# Substitutions in a minibinder against the regulator of nucleoside diphosphate kinase

The target is the regulator of nucleoside diphosphate kinase from Magnetospirillum.

Target sequence: MRSDASLPPIIVSREDAERLWALCGLLWETVPKIAAFLEEELDRADTVACADLAADIVRMGSSVRFRDEATGIPAQATLVYPGQEDADRHLVSVLSPVGAALLGLRPGQSINFKLANGRMRRLTVLAVKNPPENGRVFRAA

Starting binder sequence: SKSYREVMELFHKILRLAKKIGDEEMFRATLALFVEFLDKGGEENRKVRKKAKKILEKILEALKEREAQQ

All structures and substitution effects described here come from computational prediction, not from measurement.

## R28K, F34A and D39Q

The binder substitutions R28K, F34A and D39Q give a predicted loss against the starting design, which remains the incumbent, or best design so far. All lie in helix 2. Binder F34 rests against target A22, L23 and L26, whereas alanine only grazes L26. Q39 still touches target R19 but loses the aspartate's salt bridge, and K28 stays marginal. New contacts from binder M8 to target L26 and binder L38 to target L23 apparently fail to compensate.

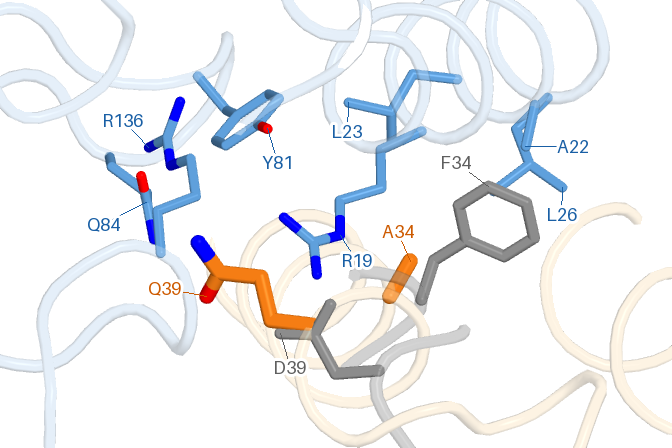
Binder D39Q and F34A, with old side chains in gray, new ones in orange and target residues, including R19, A22, L23 and L26, in blue. Each close-up shows one of several predicted models, with close polar atoms joined by dashes; the text goes by what most predictions agree on, which may be fewer bonds.

## F27Q and L31T

Together, F27Q and L31T are predicted to be severely damaging. In the incumbent's helix 2, F27 lies against target L27 and T30, and L31 against target L27 and P82. The new design cannot be placed reliably on the target. Polar side chains probably suit this largely nonpolar patch poorly, though neither substitution is tested alone.

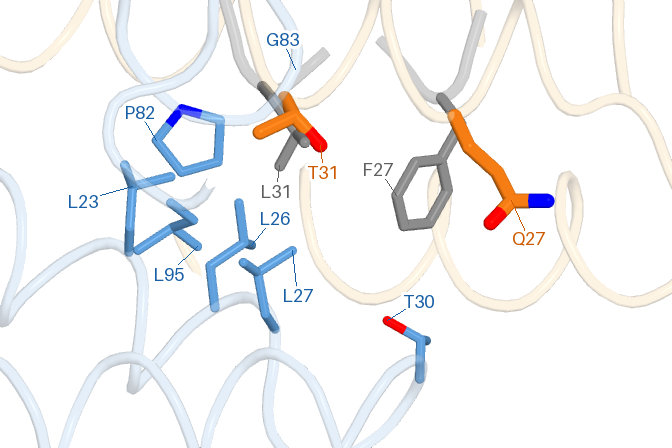
Binder L31T and F27Q, with target residues including L27, T30 and P82.

## R28L and L31M

Pairing R28L with L31M brings a predicted loss. Binder M31 keeps the leucine's contacts with target L27 and P82, while L28 only skims target P82, G83 and E85. Binder F27 even gains a contact with target V31, and binder A32 with target G83. The contacts do not explain this outcome.

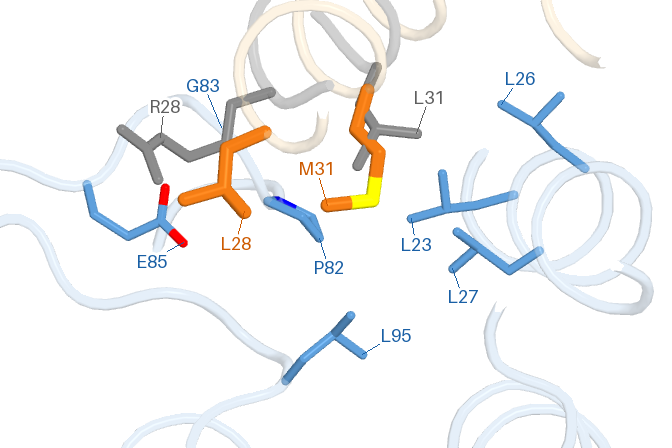
Binder L31M and R28L near target L27, P82, G83 and E85.

## F27A, L31I and D39P

A design with F27A, L31I and D39P shows a large predicted loss and no dependable binding geometry. Alanine removes the ring that covers target L27 and T30, and isoleucine changes the shape presented to target P82. Proline cannot form the salt bridge to target R19 and may also distort helix 2. Any of these could contribute.

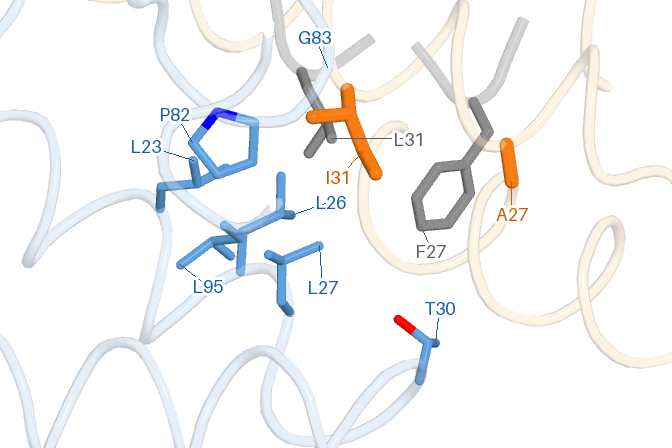
Binder L31I and F27A, shown with target L27, T30 and P82.

## R28G, L31A and L38N

The combination of R28G, L31A and L38N is predicted to be advantageous, and this design becomes the incumbent. Each substitution trims or alters a helix 2 side chain without adding close packing. Binder A31 keeps target P82 but gives up target L27, and G28 only brushes target P82 and G83. N38 trades the leucine's packing against target R19 for a glancing touch on target A22. Binder V35 also loses target Y81.

The contacts offer no direct explanation for the gain. Smaller residues at 28 and 31 may let the helix settle more comfortably beside the target's P82 loop, but no substitution can be credited individually.

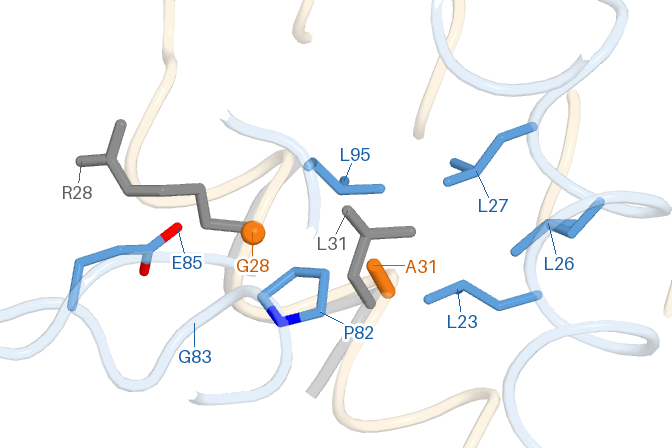
Binder L31A and R28G beside target L27, P82 and G83.

## K19Q and F34W

Adding K19Q and F34W to the new incumbent produces a large predicted loss, with no reliable placement. K19, in binder helix 1, lies against target T30 and hydrogen bonds to its backbone, which the shorter, neutral glutamine may do less well. Tryptophan may be too bulky for the site that binder F34 fills among target A22, L23 and L26.

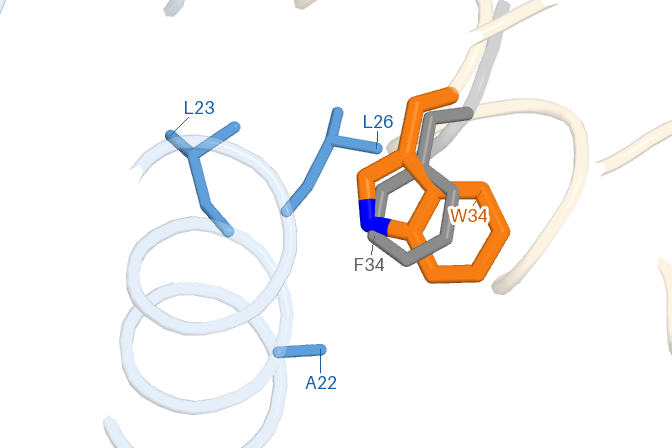
Binder F34W with target A22, L23 and L26.

## F34L and N38R

F34L with N38R is predicted to be highly damaging, and the bound arrangement becomes uncertain. Leucine keeps binder position 34 hydrophobic but lacks the broad, flat ring, so hydrophobicity alone may not suffice there. However, arginine adds bulk and charge where binder N38 only grazes target A22, and it could share the responsibility.

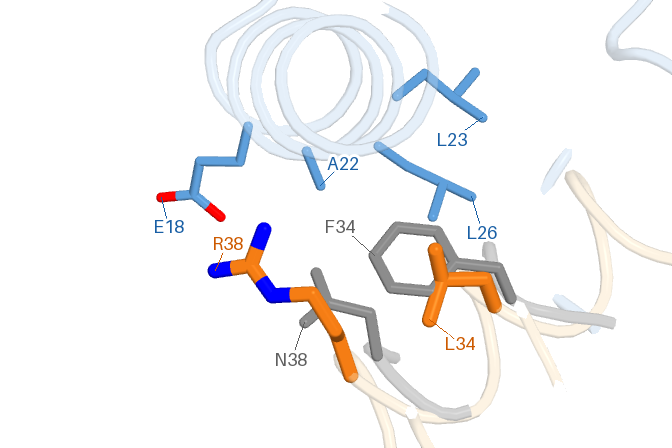
Binder F34L and N38R with target E18, A22, L23 and L26.

## H12Y, G28M and E36V

For H12Y, G28M and E36V, the result is a large predicted loss without a trustworthy complex. In the incumbent, H12 of helix 1 touches target L26 and hydrogen bonds to target E29, a geometry that the larger tyrosine may not match. Methionine returns bulk to the position facing target P82 and G83. Binder E36, in helix 2, has no persistent target contact to lose.

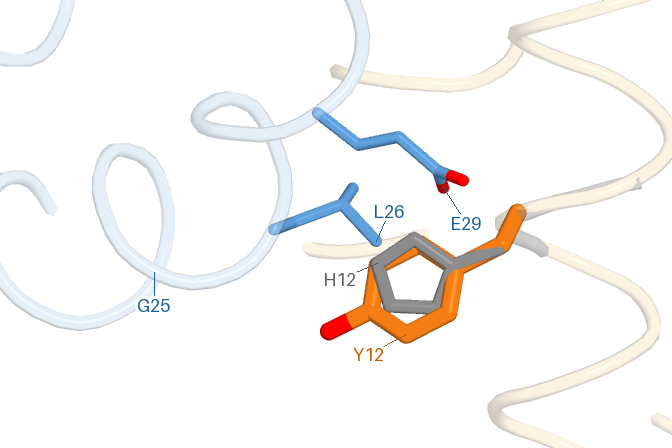
Binder H12Y, overlaid on the earlier design's pose, with target G25, L26 and E29.

## K19L and G28V

K19L and G28V together register a predicted loss. Binder L19 still rests on target T30, but its hydrocarbon side chain cannot donate the lysine's hydrogen bond to the backbone. V28 now presses against target P82, which glycine only brushes. The missing hydrogen bond or crowding at the loop could be responsible, and the added contact brings no net benefit.

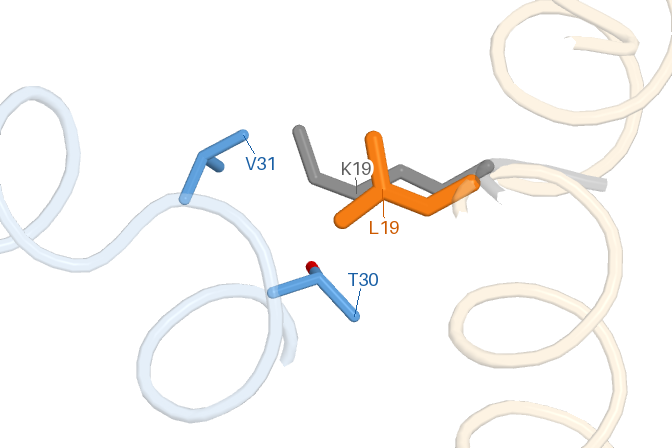
Binder K19L beside target T30 and V31.

## F11W, A29H and F34W

Introducing F11W, A29H and F34W is predicted to be strongly damaging. In helix 1, binder W11 meets target L26 as the phenylalanine does, and in helix 2, position 29 stays at the fringe of target G83. W34 keeps target A22 and L26 and adds a hydrogen bond to the A22 backbone, but loses target L23. Binder N38 also gains packing with A22. Losing L23 may matter, although these modest changes do not clearly account for so large a loss.

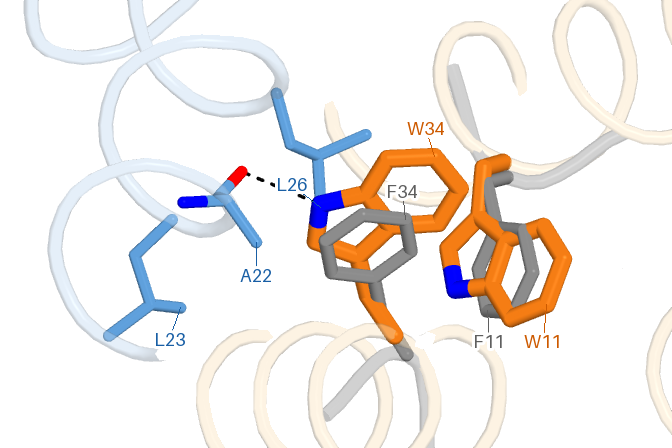
Binder F34W and F11W with target A22, L23 and L26.

## F11Y, H12E and R16L

The helix 1 substitutions F11Y, H12E and R16L lead to a large predicted loss and leave the binder's position unresolved. Leucine cannot keep the salt bridge between binder R16 and target E29, while glutamate at 12 introduces a negative charge that may repel E29. Tyrosine also adds a polar hydroxyl to a ring that contacts target L26.

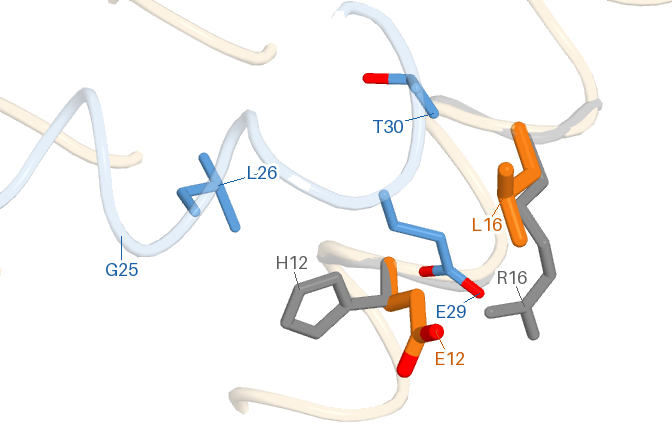
Binder H12E and R16L, laid onto the earlier design's pose, with target L26, E29 and T30.

## F27L and A29F

Combining F27L and A29F is predicted to be very damaging, and no dependable complex emerges. The incumbent's F27 spans target L27, T30 and V31, a surface that leucine may be too small to cover. Phenylalanine at binder position 29 could also crowd the target loop around G83.

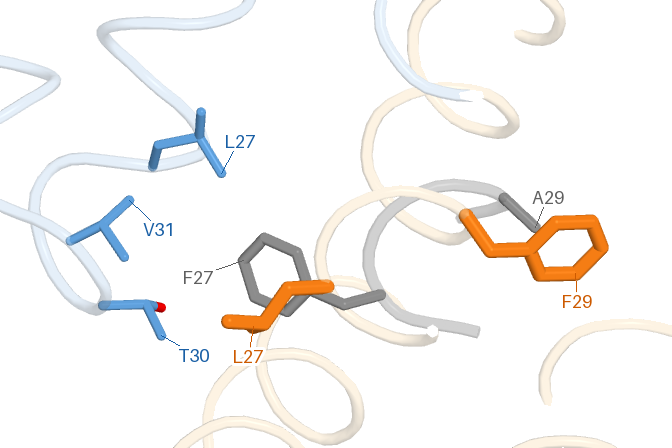
Binder F27L and A29F with target L27, T30 and V31.

## H12Q and A32G

H12Q and A32G yield a predicted gain, and both are carried forward in a new incumbent. Where binder H12 touches target L26 and hydrogen bonds to target E29, Q12 instead hydrogen bonds to the backbone of L26. The flexible amide may be better placed for that bond than a rigid ring. In helix 2, G32 only grazes target P82, as alanine does. The visible change is thus at position 12, but the glycine may also contribute.

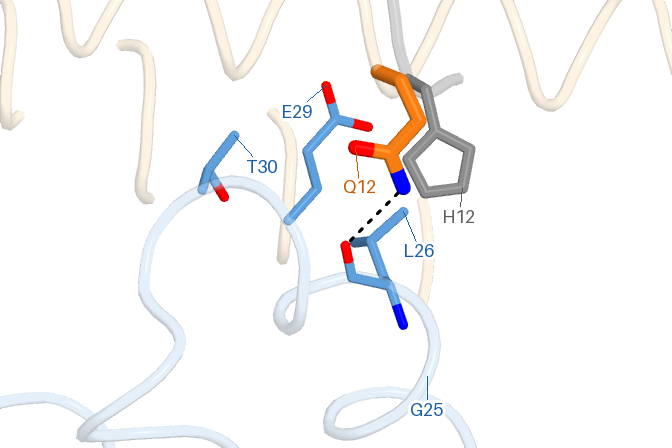
Binder H12Q with target G25, L26, E29 and T30.

## F11E and Q12D

With F11E and Q12D, the design suffers a large predicted loss and has no reliable bound geometry. Glutamate replaces a ring that lies against target L26, and a charged aspartate cannot donate glutamine's hydrogen bond to the L26 backbone. Both also bring negative charge toward target E29, which is probably unfavorable.

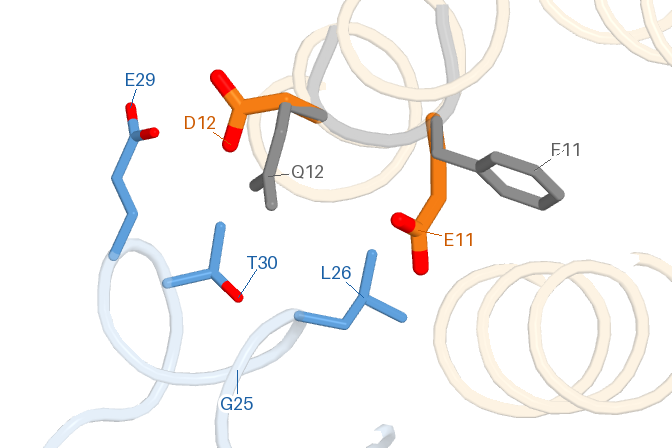
Binder Q12D and F11E, superimposed on the earlier design's pose, with target G25, L26 and E29.

## E43R and K53W

E43R and K53W are predicted to be tolerated, performing about as well as the incumbent, and are not carried forward. Binder position 43 sits in a loop and position 53 in helix 3. Neither holds a lasting contact with the target before or after, which probably explains why a charge reversal and a bulky ring make so little difference.

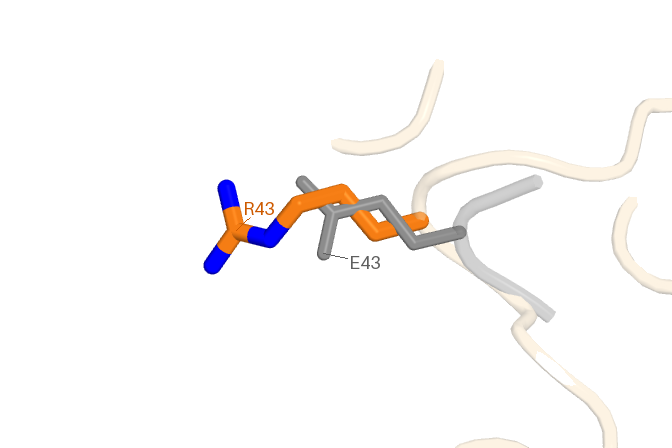
Binder E43R, with no target residue near enough to be drawn.

## R16T, F34M and K40W

R16T, F34M and K40W amount to a large predicted loss, with the binder's placement uncertain. Threonine has neither the reach nor the charge to pair with target E29, and flexible methionine may fill the site at target A22, L23 and L26 less well than phenylalanine. Binder K40, in helix 2, makes no consistent target contact, so the tryptophan's role is unclear.

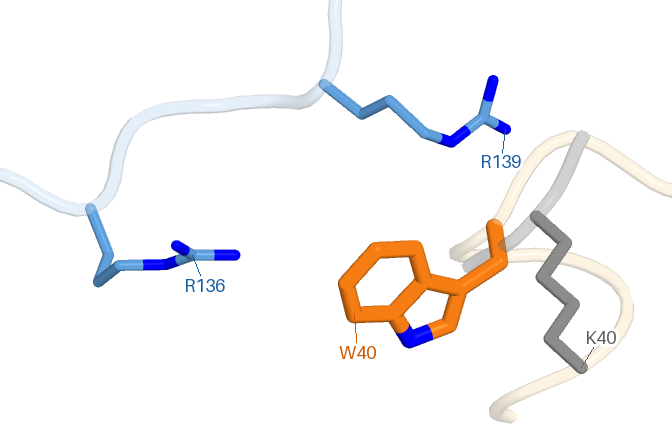
Binder K40W, laid onto the earlier design's pose, with target R136 and R139.

## L15Y, K19Q and F27Y

The set L15Y, K19Q and F27Y is predicted to be severely damaging and gives no convincing complex. In the incumbent, L15 of helix 1 sits against target L26, and F27 against target L27, T30 and V31. Tyrosines add size and hydroxyl groups that may be hard to bury there, while glutamine may weaken the hold on the target T30 backbone.

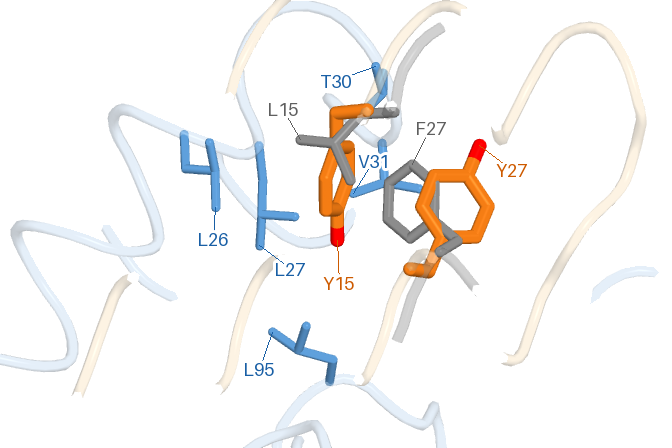
Binder L15Y and F27Y with target L26, L27, T30 and V31.

## L15K and R16Q

L15K and R16Q cause a large predicted loss, and the design cannot be positioned with confidence. Lysine puts a charge where leucine meets the nonpolar target L26, and glutamine cannot form a salt bridge with target E29. The binder's net charge is unchanged, which suggests that the location of the charge matters.

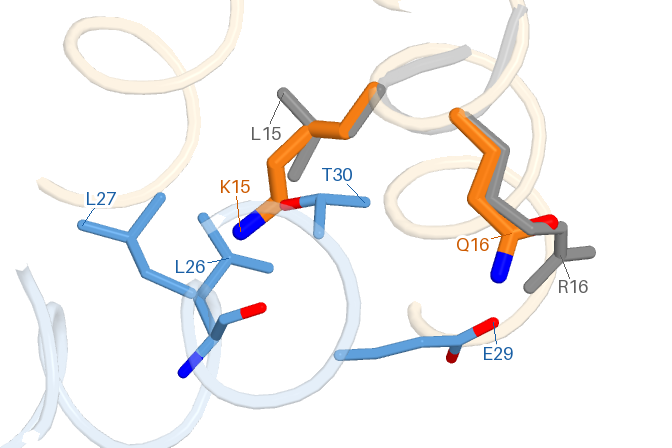
Binder R16Q and L15K, overlaid on the earlier design's pose, with target L26, L27, E29 and T30.

## The final design

The best design carries H12Q, R28G, L31A, A32G and L38N. It shows a large predicted gain over the start, and its interface is modelled with confidence.

Final binder sequence: SKSYREVMELFQKILRLAKKIGDEEMFGATAGLFVEFNDKGGEENRKVRKKAKKILEKILEALKEREAQQ

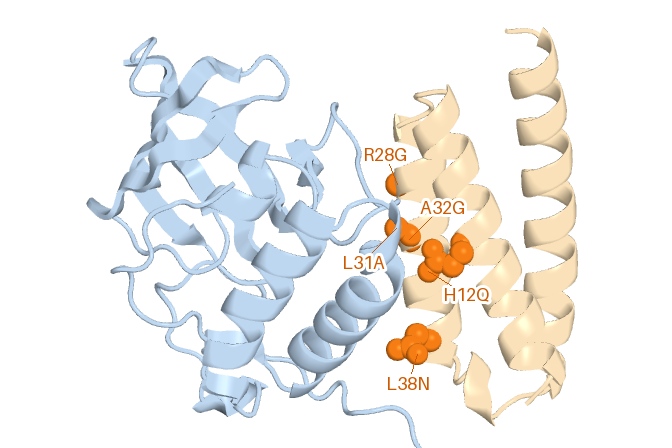
The whole final complex, with the target in pale blue, the binder in pale orange and side chains that differ from the start as orange spheres.

## What this target wants from a binder

Because every design changes several residues at once, preferences at single positions are inferences. The predictions favor a hydrophobic face against the target helix bearing A22, L23, L26 and L27. Binder F11 and L15 meet target L26, F34 covers target A22, L23 and L26, F27 covers target L27, T30 and V31, and V35 touches target R19 and L23. Phenylalanine appears preferred at 27 and 34, since every design replacing either fares worse, even with another aromatic residue.

Around that face, the predictions favor matched polar partners: binder R16 opposite target E29, binder D39 opposite target R19, and the hydrogen bond donors Q12 and K19 reaching the backbones of target L26 and T30. Toward the target's P82 loop they favor small residues, as in binder G28, A31 and G32, and asparagine is accommodated at the marginal position 38.

The predictions argue against charges at binder positions 11 and 15, acidic residues at 12, added bulk beside the target's P82 loop, and removal of the salt bridges. Extra contact alone is a poor guide to predicted binding on this surface.